# Substitutions in an antibody Fv against a helix-turn-helix protein

The target was a helix-turn-helix protein from Enterobacterales, or possibly one domain of it.

Target sequence: MNDINEKLGLFLRNERILNSLSGAELAEILNISQQQVSRYERGQHNFTVKFLIFYCKALHISLDKLITHVFLSESDIEFNAIYTTKFRAVELENSINNNK

Starting Fv, with VH and VL each numbered sequentially: VH: EVQLVESGGGLVQPGGSLRLSCAASGFTLSDYNMNWVRQAPGKGLEWVGEIQAEFLEGTTHYAESVKGRFTISRDDSKNSLYLQMNSLKTEDTAVYYCARGRPNIQLPGEPPDNEYPWGQGTTVTVSS VL: DIVMTQTPLSLSVTPGQPASISCKSSQSMESRYVPVRLNWVLQKPGQSPQRLIYEVSNRDSGVPDRFSGSGSGTDFTLKISRVEAEDVGVYYCMQDKFLITFGQGTKLEIK

In silico complex, binder last:
């Protein structure tokens, strides 16, 4: 995935499918054509920040989900995974000690 | 205040061309879908076409009666909307209004946009 | 294209009496996801059009409460509970669900 608009588009398409929305249904919610939804999902349009926020609201996407799946680099993603794994291991260890 | 002011109307012969302008103030024109609507003498309102907001890549749509002859454009640096009319016919005689469409986007905490701005119109007469 | 059909096309009313204008769409205006995009527009003599009602029943700012909109599906109505002299003009229903189309207009006159 070489383009931020392509990464955004793919992510938003997957979220639309998770919301059980057709392209036509999402187009109605966003007040754009079904062809425009398709172009956004294929990364063929730039997003303004305001429209991206609106799009995310239509699909019930939180800001952290958007940032984590789209804006972070592969190295940022690997760092977060390592951090989260270490944090969970510490939490599990503390939970075992406290339970018993 | 939100205002739309049309200009460029006049008398033109059939087959001629004319360019109408619509100057916007009080809002950023490229944030909205913008429309041209016309009214022939003694007749009702007829939608002519739209140009969509910049974030929708300025996609245009036209009524069948003008498709291929009319072109809508805008100049964001002048906050202005244009209607280029070519191959004019006598049935194109009308008062032409520009009108702002409903907001595409309304975020929480933004005041509702209840304004429905229309310009005052510019008259186009197509006759021999 | 969504065709909008108004009745009556002309209406003459005694001041203080009610008025009612009907608008029918060629297809359903209903949506599961967004408000119904049905509007009422007034053009007073010598003036530009102005919107009165949006989303079937919501009055624009400054529109008197004697104006009310109602309806669903394909059938919509604008009512004026007590017509005043300032209400003269041509009333249009307008859909902006798919592009824009207008009804033919209803000319309101005072007897």
């Amino acid at each position: 995935m070489n383009d931020i608009n392509e990464k955004l588009g793919l992510f938003l398409r997957n979220e639309r499918i998770l919301n059980s929305l057709s392209g036509a249904e999402l187009a109605e919610i966003l007040n754009i054509s079904q062809q425009q939804v398709s172009r956004y999902e294929r990364g063929q349009h730039n997003f303004t920040v305001k429209f991206l926020i609106f799009y995310c609201k239509a699909l019930h996407i939180s800001l952290d989900k958007l940032i984590t799946h789209v804006f972070l680099s592969e190295s940022d993603i690997e760092f977060n995974a390592i951090y989260t794994t270490k944090f969970r291991a510490v939490e599990l260890e503390n939970s075992i000690n406290n339970n018993k | 205040e939100v205002q739309l002011v049309e200009s460029g109307g006049g008398l033109v012969q059939p087959g001629g061309s004319l360019r109408l302008s619509c100057a916007a103030s009080g809002f950023t024109l490229s944030d909205y879908n913008m429309n041209w609507v016309r009214q022939a003498p003694g007749k009702g309102l007829e939608w002519v076409g739209e140009i969509q907001a910049e974030f929708l890549e300025g996609t245009t749509h036209y009524a069948e009666s003008v498709k291929g002859r009319f072109t809508i454009s805008r100049d964001d640096s002048k906050n202005s909307l244009y209607l280029q009319m070519n191959s004019l016919k006598t049935e194109d005689t009308a008062v032409y209004y520009c009108a702002r469409g409903r907001p595409n986007i309304q975020l929480p905490g933004e005041p509702p946009d209840n304004e429905y701005p229309w310009g005052q119109g510019t008259t186009v007469t197509v006759s021999s | 294209d969504i065709v909008m059909t108004q009745t009556p096309l002309s209406l003459s009313v005694t001041p203080g009496q009610p008025a009612s204008i009907s608008c029918k769409s060629s297809q359903s205006m209903e949506s599961r996801y967004v408000p119904v995009r049905l509007n009422w527009v007034l053009q007073k003599p010598g003036q530009s059009p102005q919107r009165l009602i949006y989303e079937v029943s919501n009055r624009d700012s400054g529109v008197p409460d004697r104006f009310s909109g109602s309806g669903s599906g394909t059938d919509f109505t604008l009512k004026i509970s007590r017509v005043e002299a300032e209400d003269v003009g041509v009333y249009y229903c307008m859909q902006d669900k798919f592009l824009i189309t207008f009804g033919q207009g209803t000319k309101l006159e005072i007897k």

All structures and binding effects described here were computed, and none was measured.

## The VH loops CDR-H2 and CDR-H3

The first candidate, VH p.Arg102Ser in CDR-H3, left predicted affinity about the same, and the starting design remained the incumbent. Arginine had only grazed target Asn31, and serine made no lasting contact, so there was probably little to lose. A new salt bridge between VL Arg32 and target Glu25 brought no net advantage.

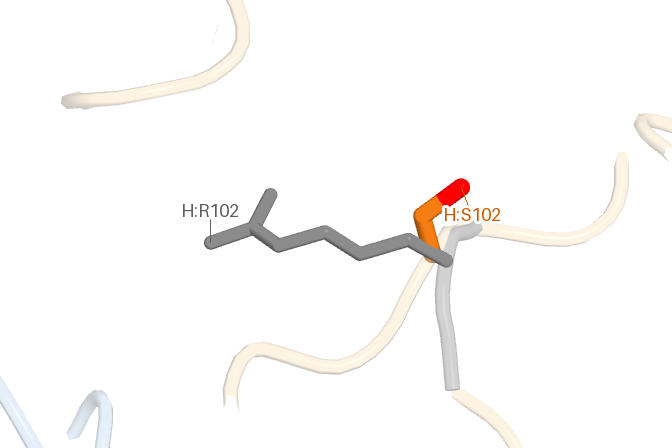
VH p.Arg102Ser, with the old binder overlaid on the new pose, the old side chain gray and the new orange; target residues, blue in close-ups, are too distant to appear. Here and below, any dashes link polar atoms that lie close in one sampled model; the text goes by what most predictions agree on, which may be fewer bonds.

With VH p.Phe55Leu in CDR-H2, predicted affinity was lower. Phenylalanine had rested against target Phe51 and made a backbone hydrogen bond to target Tyr40, whereas the variant could not be placed reliably. Because leucine is also hydrophobic, the result suggested that the ring's size or flat shape mattered.

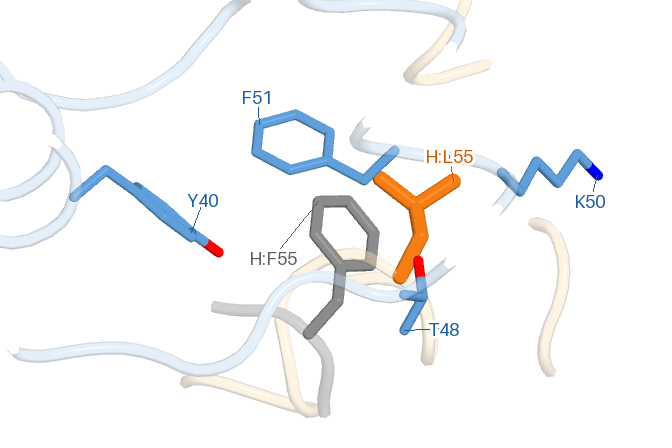
VH p.Phe55Leu beside target Tyr40, Thr48, Lys50 and Phe51.

A candidate combining VH p.Phe55Ile and VH p.Leu107Tyr underperformed in silico. It removed the same ring and enlarged a leucine that had lain against target Lys50 and Ile53. No dependable model of the complex emerged. Loss of the ring was again a plausible cause, although the tyrosine could have contributed.

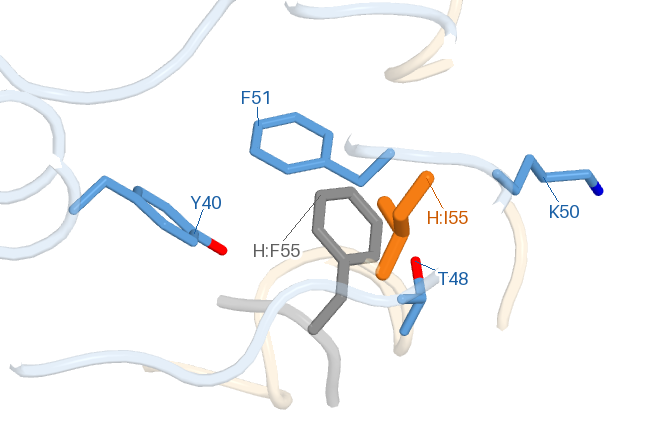
VH p.Phe55Ile beside target Tyr40, Thr48, Lys50 and Phe51.

Together, VH p.Gln52Ser and VH p.Glu57Arg roughly matched the incumbent in silico and were not retained. Serine gave up a marginal contact with target Gln36. Arginine lost glutamate's hydrogen bond to target His45 but lay against both that histidine and target Tyr40. Elsewhere, VH Asn104 engaged target Asn31 and VH Ile105 reached target Ile29, gains that may have offset the losses.

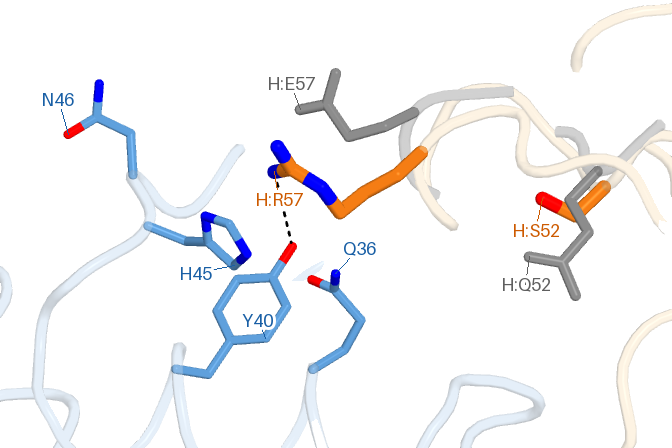
VH p.Glu57Arg and p.Gln52Ser near target Gln36, Tyr40, His45 and Asn46, with the old binder overlaid on the new pose.

Predicted affinity was essentially unchanged by VH p.Ile105Asp, so isoleucine stayed. It had contacted target Lys50 and Phe54; aspartate lost the phenylalanine but formed a salt bridge with the lysine. The binder also shifted, bringing VH Phe55 against target Thr48 and VH Leu107 against target Ala58. Charge pairing and repositioning apparently compensated for the lost hydrophobic contact.

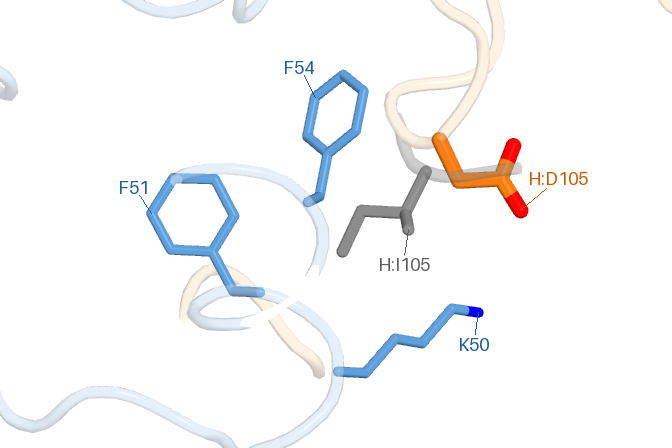
VH p.Ile105Asp with target Lys50, Phe51 and Phe54.

The candidate carrying VH p.Arg102Gly and VH p.Ile105Val was expected to be a weaker binder. Its placement was too uncertain to show what became of arginine's faint contact with target Asn31 or isoleucine's contacts with target Lys50 and Phe54. Both positions had tolerated other residues. Glycine may have loosened the loop, or valine may have reduced contact without offering aspartate's charge.

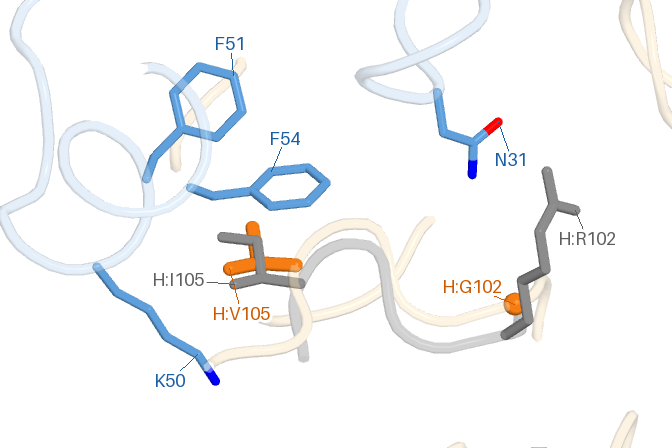
VH p.Ile105Val and p.Arg102Gly with target Asn31, Lys50, Phe51 and Phe54.

Introducing VH p.Asn104Leu with VH p.Pro108Gln made predicted affinity far higher, and this candidate became the incumbent. Asparagine had only brushed target Asn31 and Phe54, whereas leucine settled against the Phe54 ring, a suitable partner for a nonpolar side chain. Glutamine gave up proline's contact with target Lys57, and VH Phe55 gained a backbone hydrogen bond to target His45. Better hydrophobic contact, a backbone freed from proline, or both could have produced the gain.

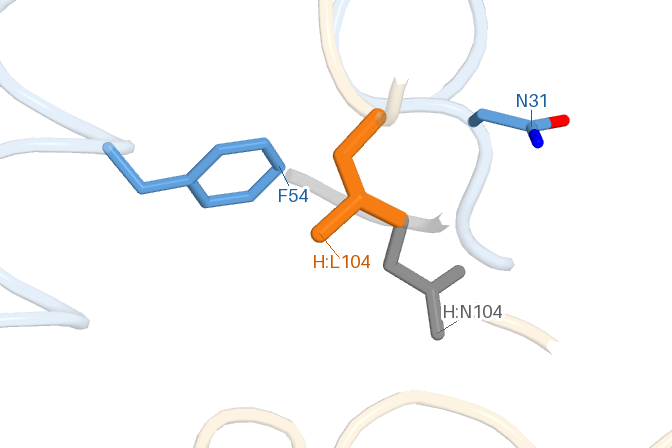
VH p.Asn104Leu with target Asn31 and Phe54.

## Around target Glu28 and Arg39

In CDR-L3, VL p.Lys97Gln underperformed the new incumbent in silico. Lysine had formed a salt bridge with target Glu28, while neutral glutamine only skimmed target Glu28 and Asn31. VH Ile105 also lost contact with target Ala58. New contacts from VH Arg102 to target Asn31 and from VH Gln106 to target Lys57 seemed insufficient to replace the charge pair.

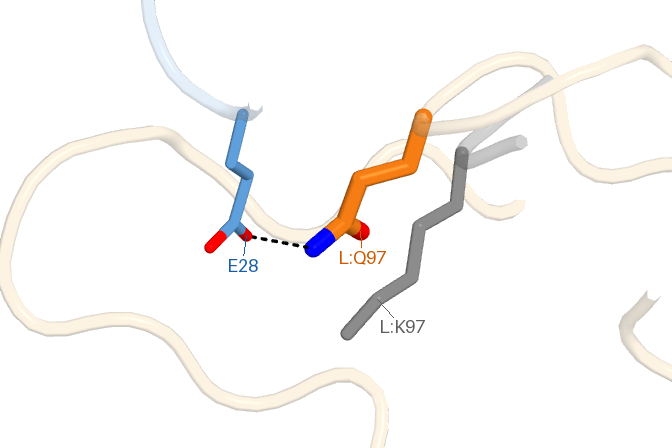
VL p.Lys97Gln opposite target Glu28.

Predicted affinity was far lower when VH p.Glu57Gly accompanied VH p.Leu104Tyr. In the incumbent, the glutamate formed a salt bridge with target Arg39 and a hydrogen bond to target His45, and the leucine met target Phe54. The variant yielded no trustworthy pose. Glycine could not supply those side-chain interactions and tyrosine may have fitted poorly, but their effects could not be separated.

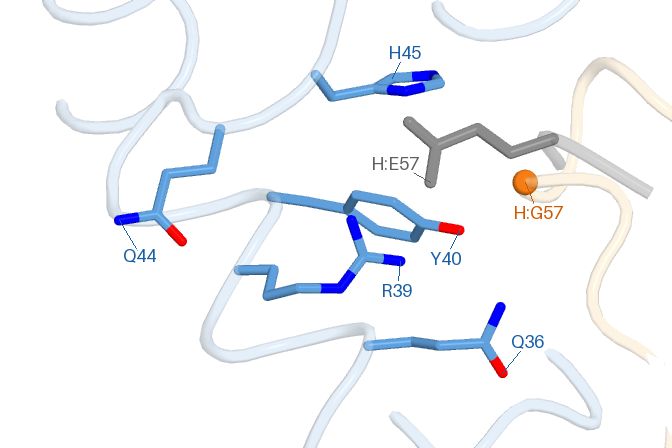
VH p.Glu57Gly, overlaid on the earlier design's pose, with target Gln36, Arg39, Tyr40, Gln44 and His45.

On its own, VH p.Glu57Asp outperformed the incumbent in silico and was carried forward. The shorter acid preserved the salt bridge with target Arg39, along with the hydrogen bond and close contact with target His45, while VH Leu56 lost its contact with target Ile32. These contacts did not explain the improvement, although a less flexible side chain may have been cheaper to hold in place.

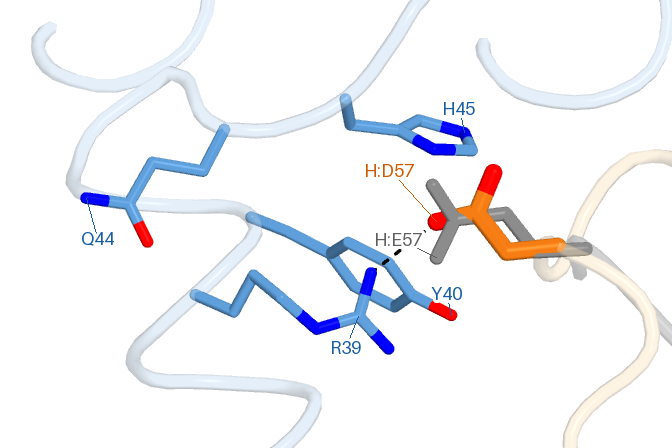
VH p.Glu57Asp with target Arg39, Tyr40, Gln44 and His45.

## CDR-H3 beside target Lys57 and Asn31

The VH p.Gln106Pro candidate was expected to be a much weaker binder. Glutamine had made no persistent contact, and the proline residue gained a backbone hydrogen bond to target Lys57. VH Leu56 regained target Ile32, and VL Val34 met target Glu28. However, VH Phe55 lost its hydrogen bond to target His45, VH Leu56 its packing with target Tyr40, and VH Asp57 its salt bridge with target Arg39. Stiffening CDR-H3 may therefore have disturbed the seating of neighbouring CDR-H2.

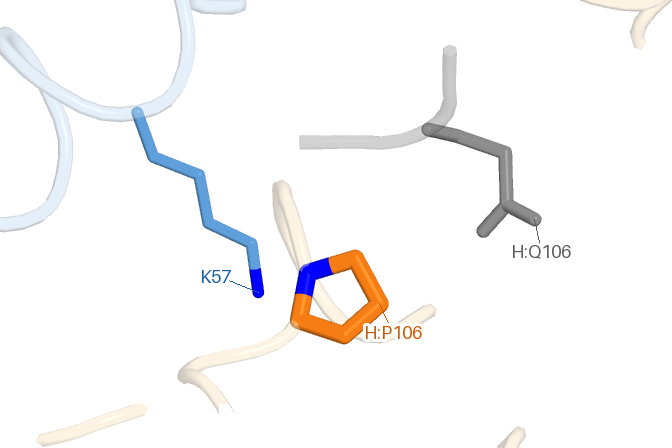
VH p.Gln106Pro near target Lys57, with the old binder overlaid on the new pose.

Pairing VH p.Gly101Lys with VH p.Leu104Asn gave higher predicted affinity and a new incumbent. Lysine reached target Asn31, where glycine had offered no stable contact. The restored asparagine exchanged leucine's contact with target Phe54 for a hydrogen bond to the backbone of target Glu28, and it lay against target Asn31 with a backbone hydrogen bond.

Elsewhere, VH Asn33 bonded to the backbone of target Asn31, VH Leu56 met target Ile32, and VH Ile105 met target Ile29. VH Asp57 lost its packing with target His45, and VL Tyr33 its hydrogen bond to target Glu25. The network around target Asn31 plausibly outweighed these losses. Neither substitution could be credited alone, but leucine at VH position 104 was evidently dispensable in this setting.

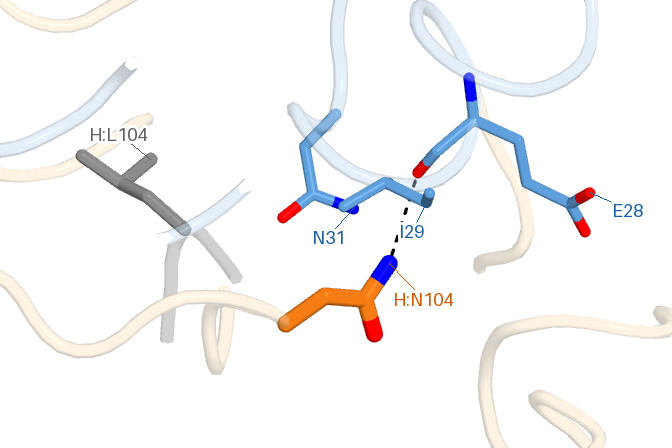
VH p.Leu104Asn with target Glu28, Ile29 and Asn31, the old binder overlaid on the new pose.

## Side chains of CDR-H2 and CDR-L3

After VH p.Asp57Asn, predicted affinity was far lower. The amide bonded to target Tyr40 in place of aspartate's salt bridge with target Arg39 and hydrogen bond to target His45. Backbone hydrogen bonds from VH Phe55 to target His45 and from VH Leu107 to target Lys57 disappeared, as did packing between VH Leu56 and target Tyr40. Since asparagine and aspartate are similar in size, charge was the likely difference. Arginine had been tolerated here alongside VH p.Gln52Ser, but in a design with no Arg39 salt bridge to lose.

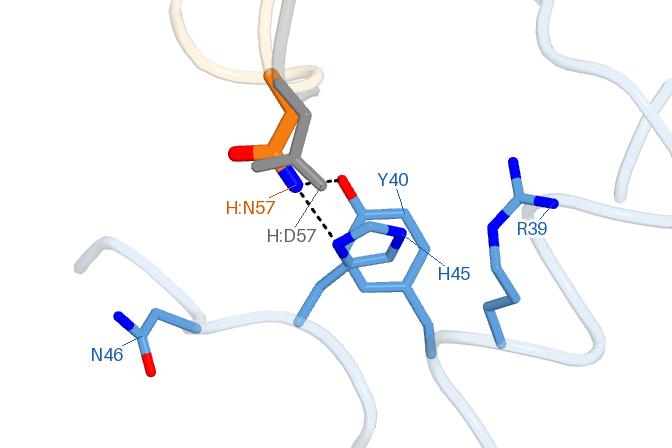
VH p.Asp57Asn with target Arg39, Tyr40, His45 and Asn46.

A candidate bearing VH p.Phe55Asp and VH p.Gln108Trp underperformed by a wide margin in silico. Phenylalanine had nestled against target Lys50, Phe51 and Phe54. Aspartate formed a salt bridge with target Lys50 and a hydrogen bond to target Thr48 but left both aromatic partners, and VH Leu56 and Asn104 also lost contacts. Tryptophan, like glutamine, scarcely reached target Lys57. Loss of the ring was thus the likelier cause, consistent with the earlier substitutions at VH position 55.

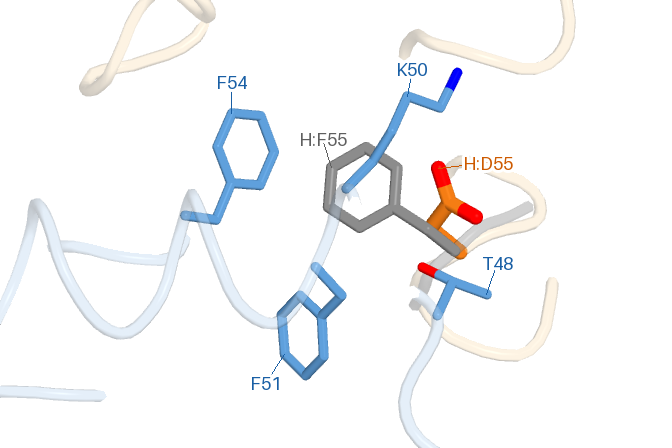
VH p.Phe55Asp with target Thr48, Lys50, Phe51 and Phe54.

With VL p.Phe98Asn, the Fv was expected to be a far weaker binder. Phenylalanine had covered target Ile32 and Ser33, whereas the small, polar asparagine found no regular partner. VH Phe55 also lost its hydrogen bond to target His45, and VH Leu56 its hold on target Tyr40, suggesting that the VL ring helped to orient the whole Fv.

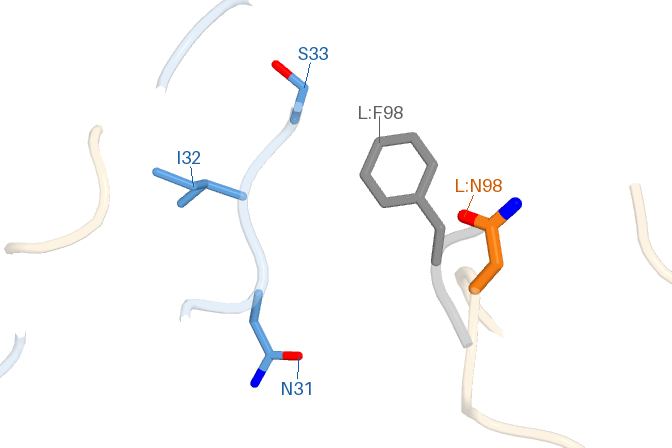
VL p.Phe98Asn with target Asn31, Ile32 and Ser33.

## The assembled interface

The best design was the incumbent established by VH p.Gly101Lys and p.Leu104Asn. It differed from the start by VH p.Glu57Asp, p.Gly101Lys and p.Pro108Gln, position 104 having reverted. Its predicted affinity was far higher than that of the starting Fv, and its interface was modelled with confidence.

Final Fv: VH: EVQLVESGGGLVQPGGSLRLSCAASGFTLSDYNMNWVRQAPGKGLEWVGEIQAEFLDGTTHYAESVKGRFTISRDDSKNSLYLQMNSLKTEDTAVYYCARKRPNIQLQGEPPDNEYPWGQGTTVTVSS VL: DIVMTQTPLSLSVTPGQPASISCKSSQSMESRYVPVRLNWVLQKPGQSPQRLIYEVSNRDSGVPDRFSGSGSGTDFTLKISRVEAEDVGVYYCMQDKFLITFGQGTKLEIK

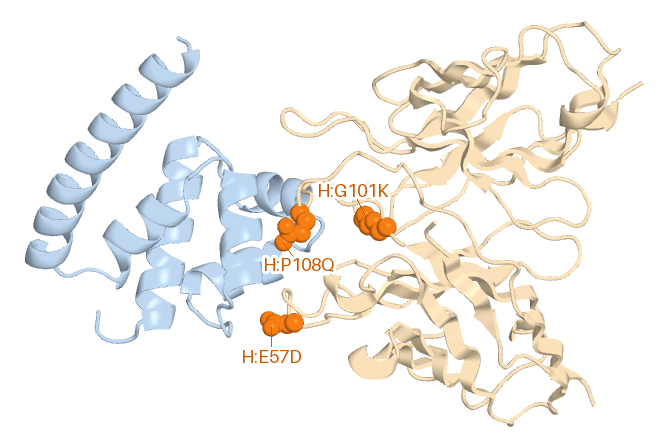
The final complex, with the target pale blue, the binder pale orange and side chains that differ from the start as orange spheres.

The predictions favored aromatic rings at VH position 55, against target Phe51 and Phe54, and at VL position 98, over target Ile32 and Ser33. They also favored complementary charges: an acid at VH position 57, preferably aspartate, facing target Arg39 and His45, and lysine at VL position 97 facing target Glu28. Single substitutions supported each of these preferences.

Hydrophobic VH Leu56, Ile105 and Leu107 gathered around target Phe54, although position 105 had tolerated aspartate in the starting design. VH Lys101 and Asn104 beside target Asn31, and glutamine at VH position 108, were favored only as parts of paired substitutions. The predictions argued against replacing either aromatic anchor with a smaller side chain, neutralizing either charge pair, or placing proline at VH position 106, where a new local bond came with the loss of CDR-H2 contacts.